The target is a universal stress protein from Actinomycetes.

Target sequence: MSVNIHLYLDVDGLKSPDEADRIGAAVNLLMKDHGIESWMVVSVHHEPPSVTARSEPDPIIVRGAREWTKQFERDIESAIRTIAPWARIDLEWDYPDPA

Starting minibinder sequence: SPDIAYFYLEDAEGNPLGNYYEFDSSDLDAMRELRDLLRELLAAYEASGTAAPFRVRRAERDLRFAERQIAALEARQ

Every gain, loss and neutral result described here, like every structure, was computed rather than measured.

## Variant 1: R61A and R68Q

The binder swaps R61A and R68Q gave a large predicted loss. Both arginines sat on helix 2: R61 had packed against target Y8 and formed salt bridges with E92 and D94, while R68 had paired with target D10 and D12. The variant could not be placed reliably, probably because neither replacement could complement those acidic patches.

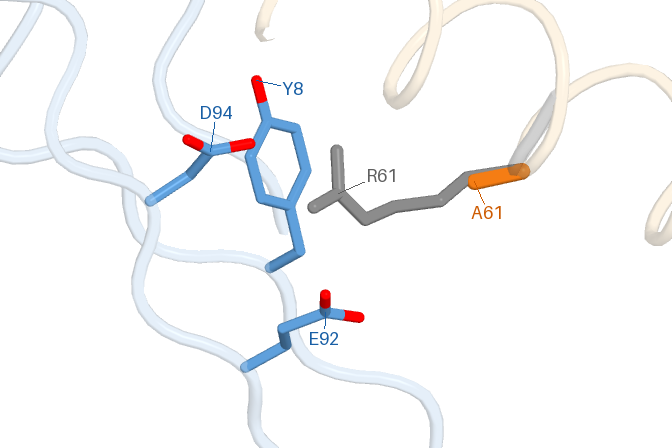
R61A overlaid on the earlier pose, with the old side chain gray, the new one orange, and target Y8, E92 and D94 blue. Here and below, any dashes link polar atoms that lie close in one sampled model; some don't hold up in repeat predictions, and the text doesn't count them.

## Variant 2: R61M and R76E

With R61M and R76E, the modelled interface deteriorated sharply. Methionine kept a long side chain but no charge, and glutamate put an acid where binder R76 had paired with target E47. Either could explain why no convincing binding mode emerged.

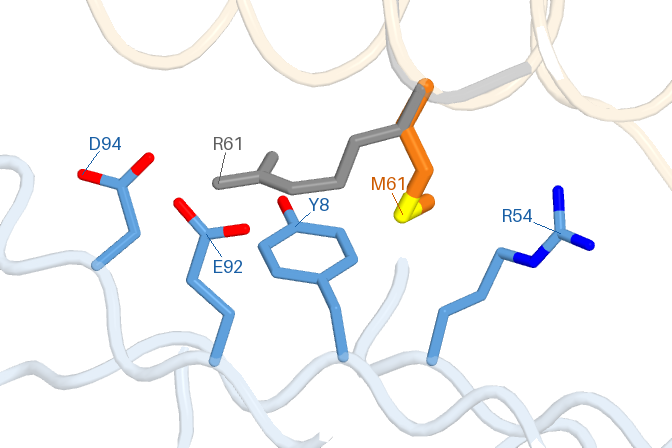
R61M overlaid on the earlier pose, beside target Y8, R54, E92 and D94.

## Variant 3: D3S and F54W

Together, D3S and F54W were computed to be roughly neutral and were not kept. In the binder's N-terminal loop, serine preserved the hydrogen bond to the backbone of target H46 but lost the packing against that residue. On helix 2, tryptophan covered target H6 and P96, as phenylalanine had.

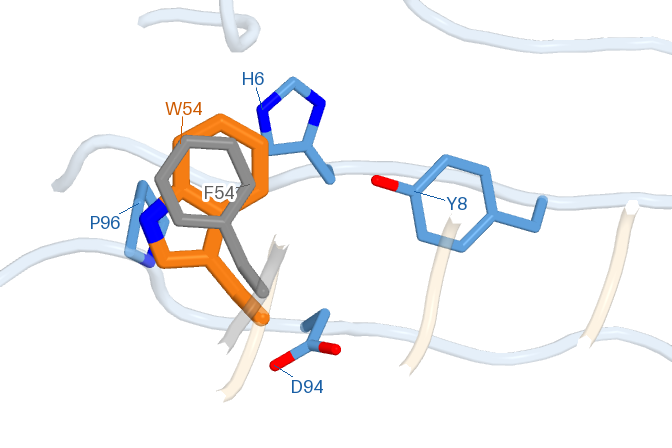
F54W with target H6, Y8, D94 and P96.

## Variant 4: R57Q and A72K

R57Q with A72K was expected to hurt badly. On helix 2, R57 had formed a salt bridge with target D94, and A72 had rested against target P48. Losing the charge pair or crowding the proline could be responsible, but there was no trustworthy pose to inspect.

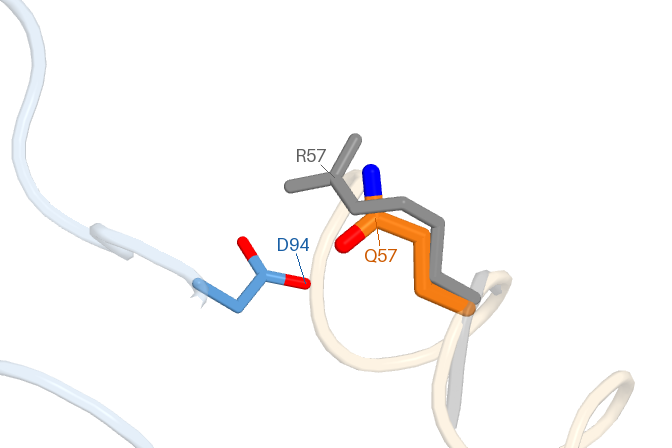
R57Q superimposed on the earlier pose, near target D94.

## Variant 5: A5Y and Y6V

A large predicted loss followed A5Y and Y6V in strand 1. Binder A5 had only grazed target S43 and H45, while Y6 had leaned on target V41. The binder's placement became uncertain; perhaps tyrosine was too bulky for position 5, though the swaps were not separated.

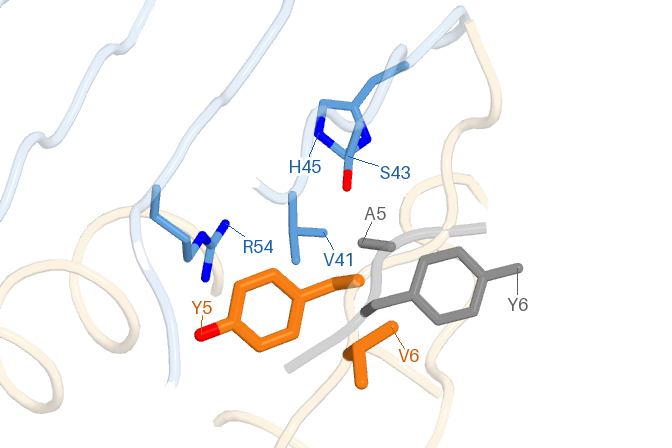
A5Y and Y6V on the earlier pose, with target V41, S43, H45 and R54.

## Variant 6: A5S

A5S alone was computed to be unfavorable. Serine brushed target S43 and H45 as lightly as alanine had. Elsewhere, binder D62 no longer lay close to the like-charged target E56, which should if anything have helped, so the contacts did not explain the result.

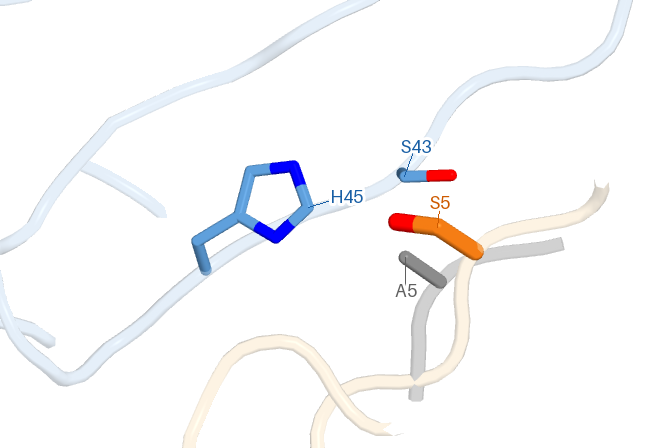
A5S beside target S43 and H45.

## Variant 7: D3N

The modelled interface improved with D3N, which replaced the starting design as the running best. Asparagine kept aspartate's packing and hydrogen bond at target H46, and added a backbone-to-backbone hydrogen bond with target V44. A neutral side chain of similar shape may have let the loop settle against that strand, near the acidic target E47.

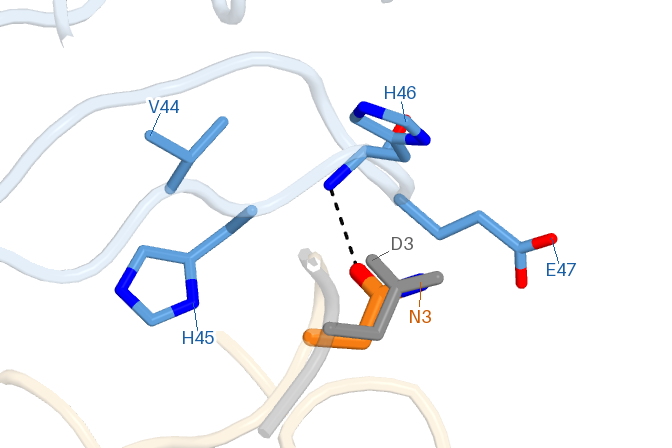
D3N with target V44, H45, H46 and E47.

## Variant 8: S25Q and R61Y

Adding S25Q and R61Y to the new running best produced a steep predicted loss. The binder's loop residue S25 had packed against and hydrogen-bonded to target H45. Glutamine may have been too long there, and tyrosine could not reproduce R61's salt bridges to target E92 and D94. No dependable pose remained.

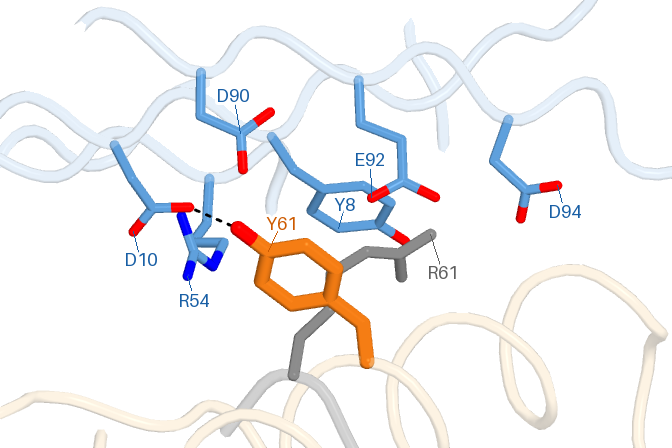
R61Y among target Y8, D10, R54, D90, E92 and D94.

## Variant 9: F54H and R68Y

F54H with R68Y was computed to be strongly unfavorable. Histidine offered a more polar ring where binder F54 had met target P96, and tyrosine removed the charge facing target D10 and D12. The complex was poorly defined, as in the earlier variant lacking R68, although neither isolated that arginine.

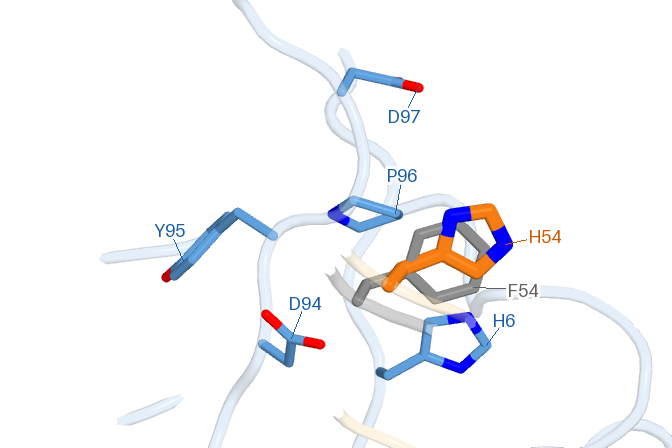
F54H near target H6, D94, Y95, P96 and D97.

## Variant 10: Y20K

Y20K, in a binder loop, was expected to hurt. Tyrosine had lain against target E56 and hydrogen-bonded to its backbone, whereas lysine made no lasting contact. An opposite charge near the glutamate was apparently no substitute for the ring and its hydroxyl.

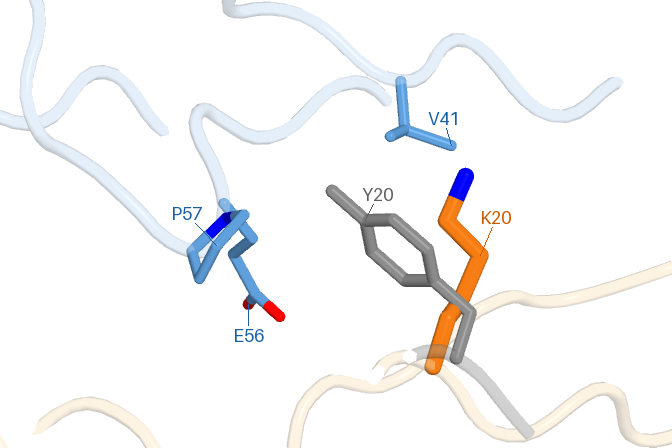
Y20K with target V41, E56 and P57.

## Variant 11: R57V and R58Y

The modelled interface deteriorated severely with R57V and R58Y. Binder R57 had both packed and paired with target D94, while R58 only skimmed target Y8, E56 and P57. The pose became unreliable, plausibly through the lost salt bridge, although valine also suits helices poorly.

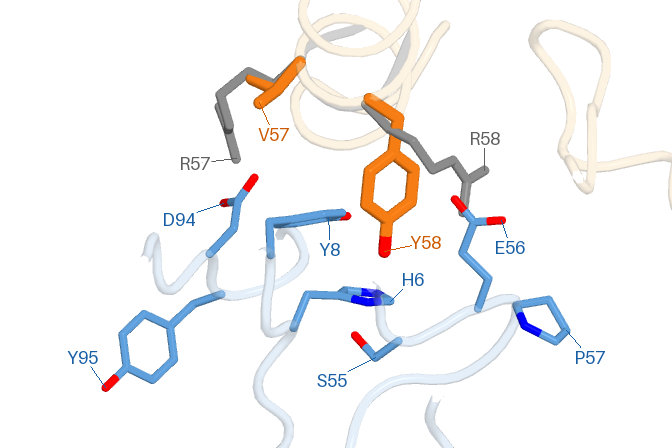
R57V and R58Y on the earlier pose, with target residues including Y8, E56, P57 and D94.

## Variant 12: R61Q

R61Q by itself brought a large predicted loss. Glutamine can donate hydrogen bonds, but it is shorter than arginine and uncharged, and the binder no longer docked convincingly. Together with the alanine, methionine and tyrosine variants, this suggested that position 61 needed to reach across target Y8 and present a positive charge to E92 and D94.

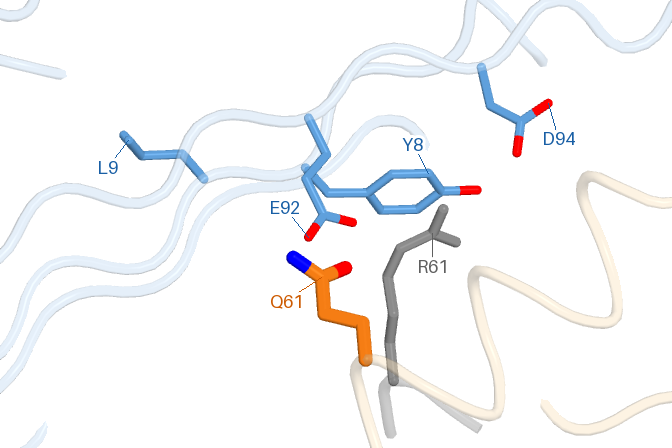
R61Q beside target Y8, L9, E92 and D94.

## Variant 13: N3S and P53D

N3S and P53D were computed to be highly unfavorable. Serine kept the hydrogen bond to target H46 and shifted its packing to H45, but lost the backbone bond to V44. Elsewhere, binder F7 left target R54 and binder R58 gained packing against target Y8. Position 53 made no stable contact either way, yet replacing its proline could have altered helix 2.

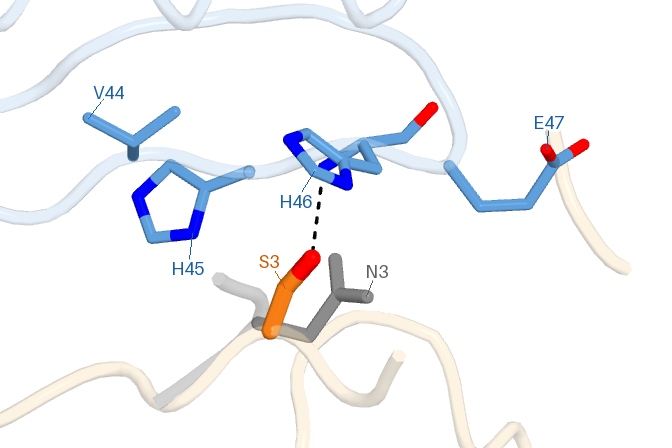
N3S with target V44, H45, H46 and E47.

## Variant 14: N3G and I4K

The pair N3G and I4K was expected to hurt considerably. Glycine retained the backbone bond to target V44 but gave up both contacts with H46. In strand 1, lysine lost isoleucine's backbone hydrogen bond to target S43 and only brushed S43 through H45. Together they appeared to loosen the binder's hold along this strand.

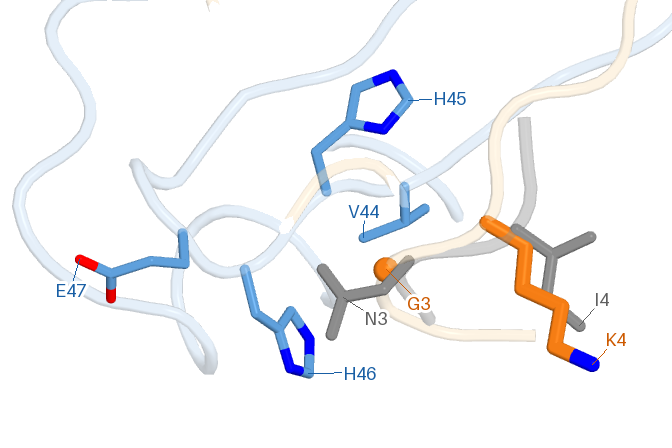
N3G and I4K alongside target V44, H45, H46 and E47.

## Variant 15: Y6A and A59V

Y6A and A59V yielded a predicted gain, and both were carried forward. Binder position 6 traded packing against target V41 for a backbone hydrogen bond to target R54, perhaps because a smaller side chain let strand 1 shift. Position 59, on helix 2, stayed off the interface. Binder R58 gained packing against target Y8, while binder N3 lost its packing against target H46 and binder Y20 its hydrogen bond to target E56. Neither swap could be credited alone.

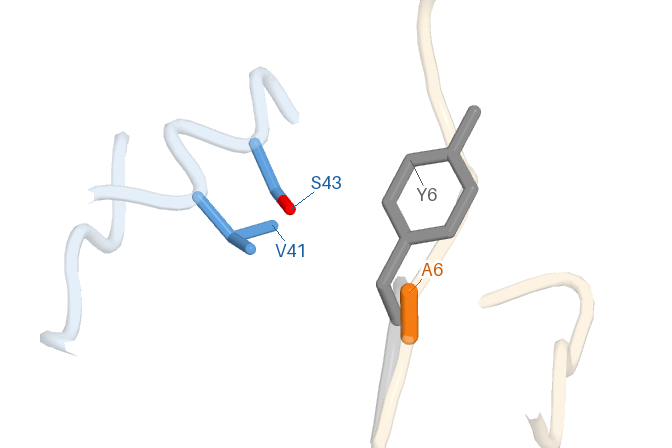
Y6A near target V41 and S43.

## Variant 16: S1E and F54W

With S1E and F54W, the modelled interface improved, giving a new running best. Binder position 1 had no persistent contact before or after. Tryptophan kept phenylalanine's packing against target H6 and P96 and added a hydrogen bond to the P96 backbone, presumably through its indole NH. That bond was absent in variant 3, which might explain the different outcomes, but the background and accompanying swap also differed.

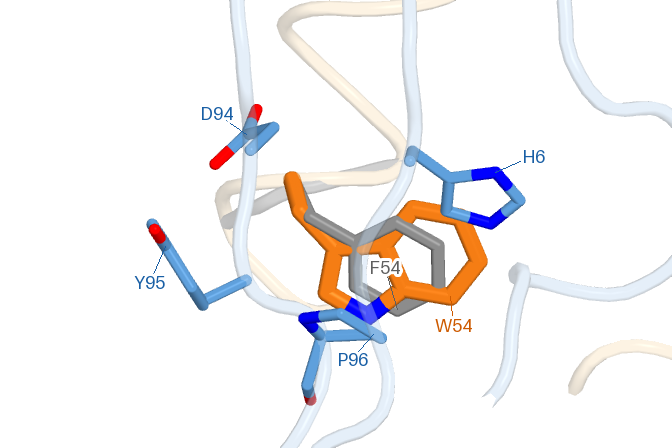
F54W with target H6, D94, Y95 and P96.

## Variant 17: Y8E and R76H

A heavy predicted loss came with Y8E and R76H. The binder's loop residue Y8 had packed against target E56 and P57 and made a backbone hydrogen bond to E56; glutamate removed the ring and risked repulsion. Histidine, being mostly neutral, was unlikely to preserve R76's salt bridge to target E47. No credible pose was available to separate these effects.

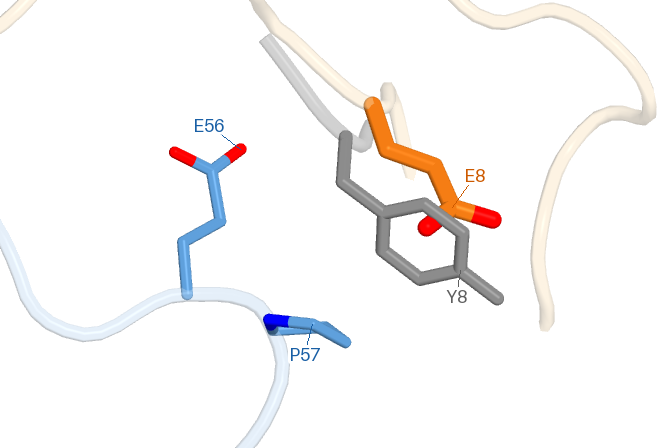
Y8E overlaid on the earlier pose, beside target E56 and P57.

## Variant 18: Y21F and E22V

Y21F and E22V were computed to be favorable and joined the running best. Neither strand 2 position made steady contact with the target before or after, but binder Y20 now packed against target E56, and binder W54 against target D94. The effect was probably indirect: valine favors strands, and the more hydrophobic pair may have adjusted the binder's own packing.

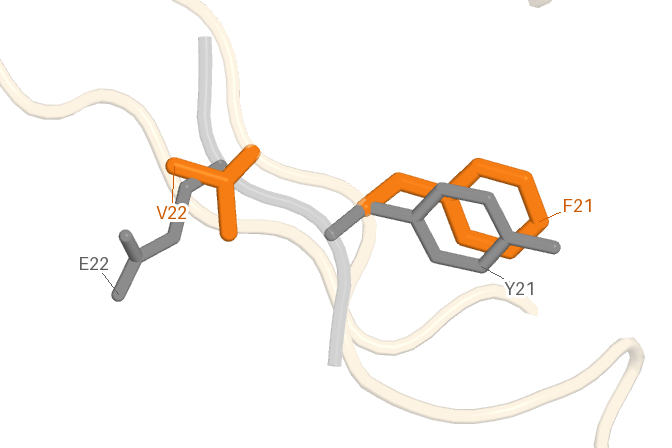
Y21F and E22V, with no target residue close enough to be drawn.

## What this target wants from a binder

The overall best was variant 18, a large predicted gain over the start. It carried S1E, D3N, Y6A, Y21F, E22V, F54W and A59V.

Final sequence: EPNIAAFYLEDAEGNPLGNYFVFDSSDLDAMRELRDLLRELLAAYEASGTAAPWRVRRVERDLRFAERQIAALEARQ

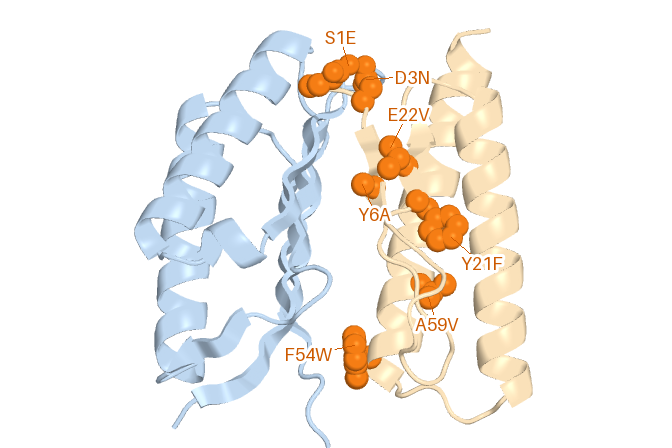
The final complex, with the target pale blue, the binder pale orange and side chains that differ from the start as orange spheres.

The predictions favor arginines along helix 2 facing the target's acidic strands: binder R57 at target D94, R61 at E92 and across Y8, and R68 at D10 and D12. The evidence was firmest for R61, the only one swapped alone.

They also favor aromatic rings at binder positions 8 and 20, against the target's E56 and P57 loop, and at 54, against target H6 and P96, where tryptophan can add a hydrogen bond. Asparagine is preferred at binder position 3, with the backbones of residues 3 and 4 bonding to target V44 and S43. Alanine fared best at binder position 5 and was accommodated at 6. Binder D62 paired with target R54, and binder F65 covered target H45 and T52, but neither was varied.

The predictions argue against neutralizing those arginines, replacing the loop tyrosines with charged residues, or disturbing the N-terminal backbone bonds. Positions away from the interface also deserve attention, since a more hydrophobic strand 2 was expected to help without making steady contacts of its own.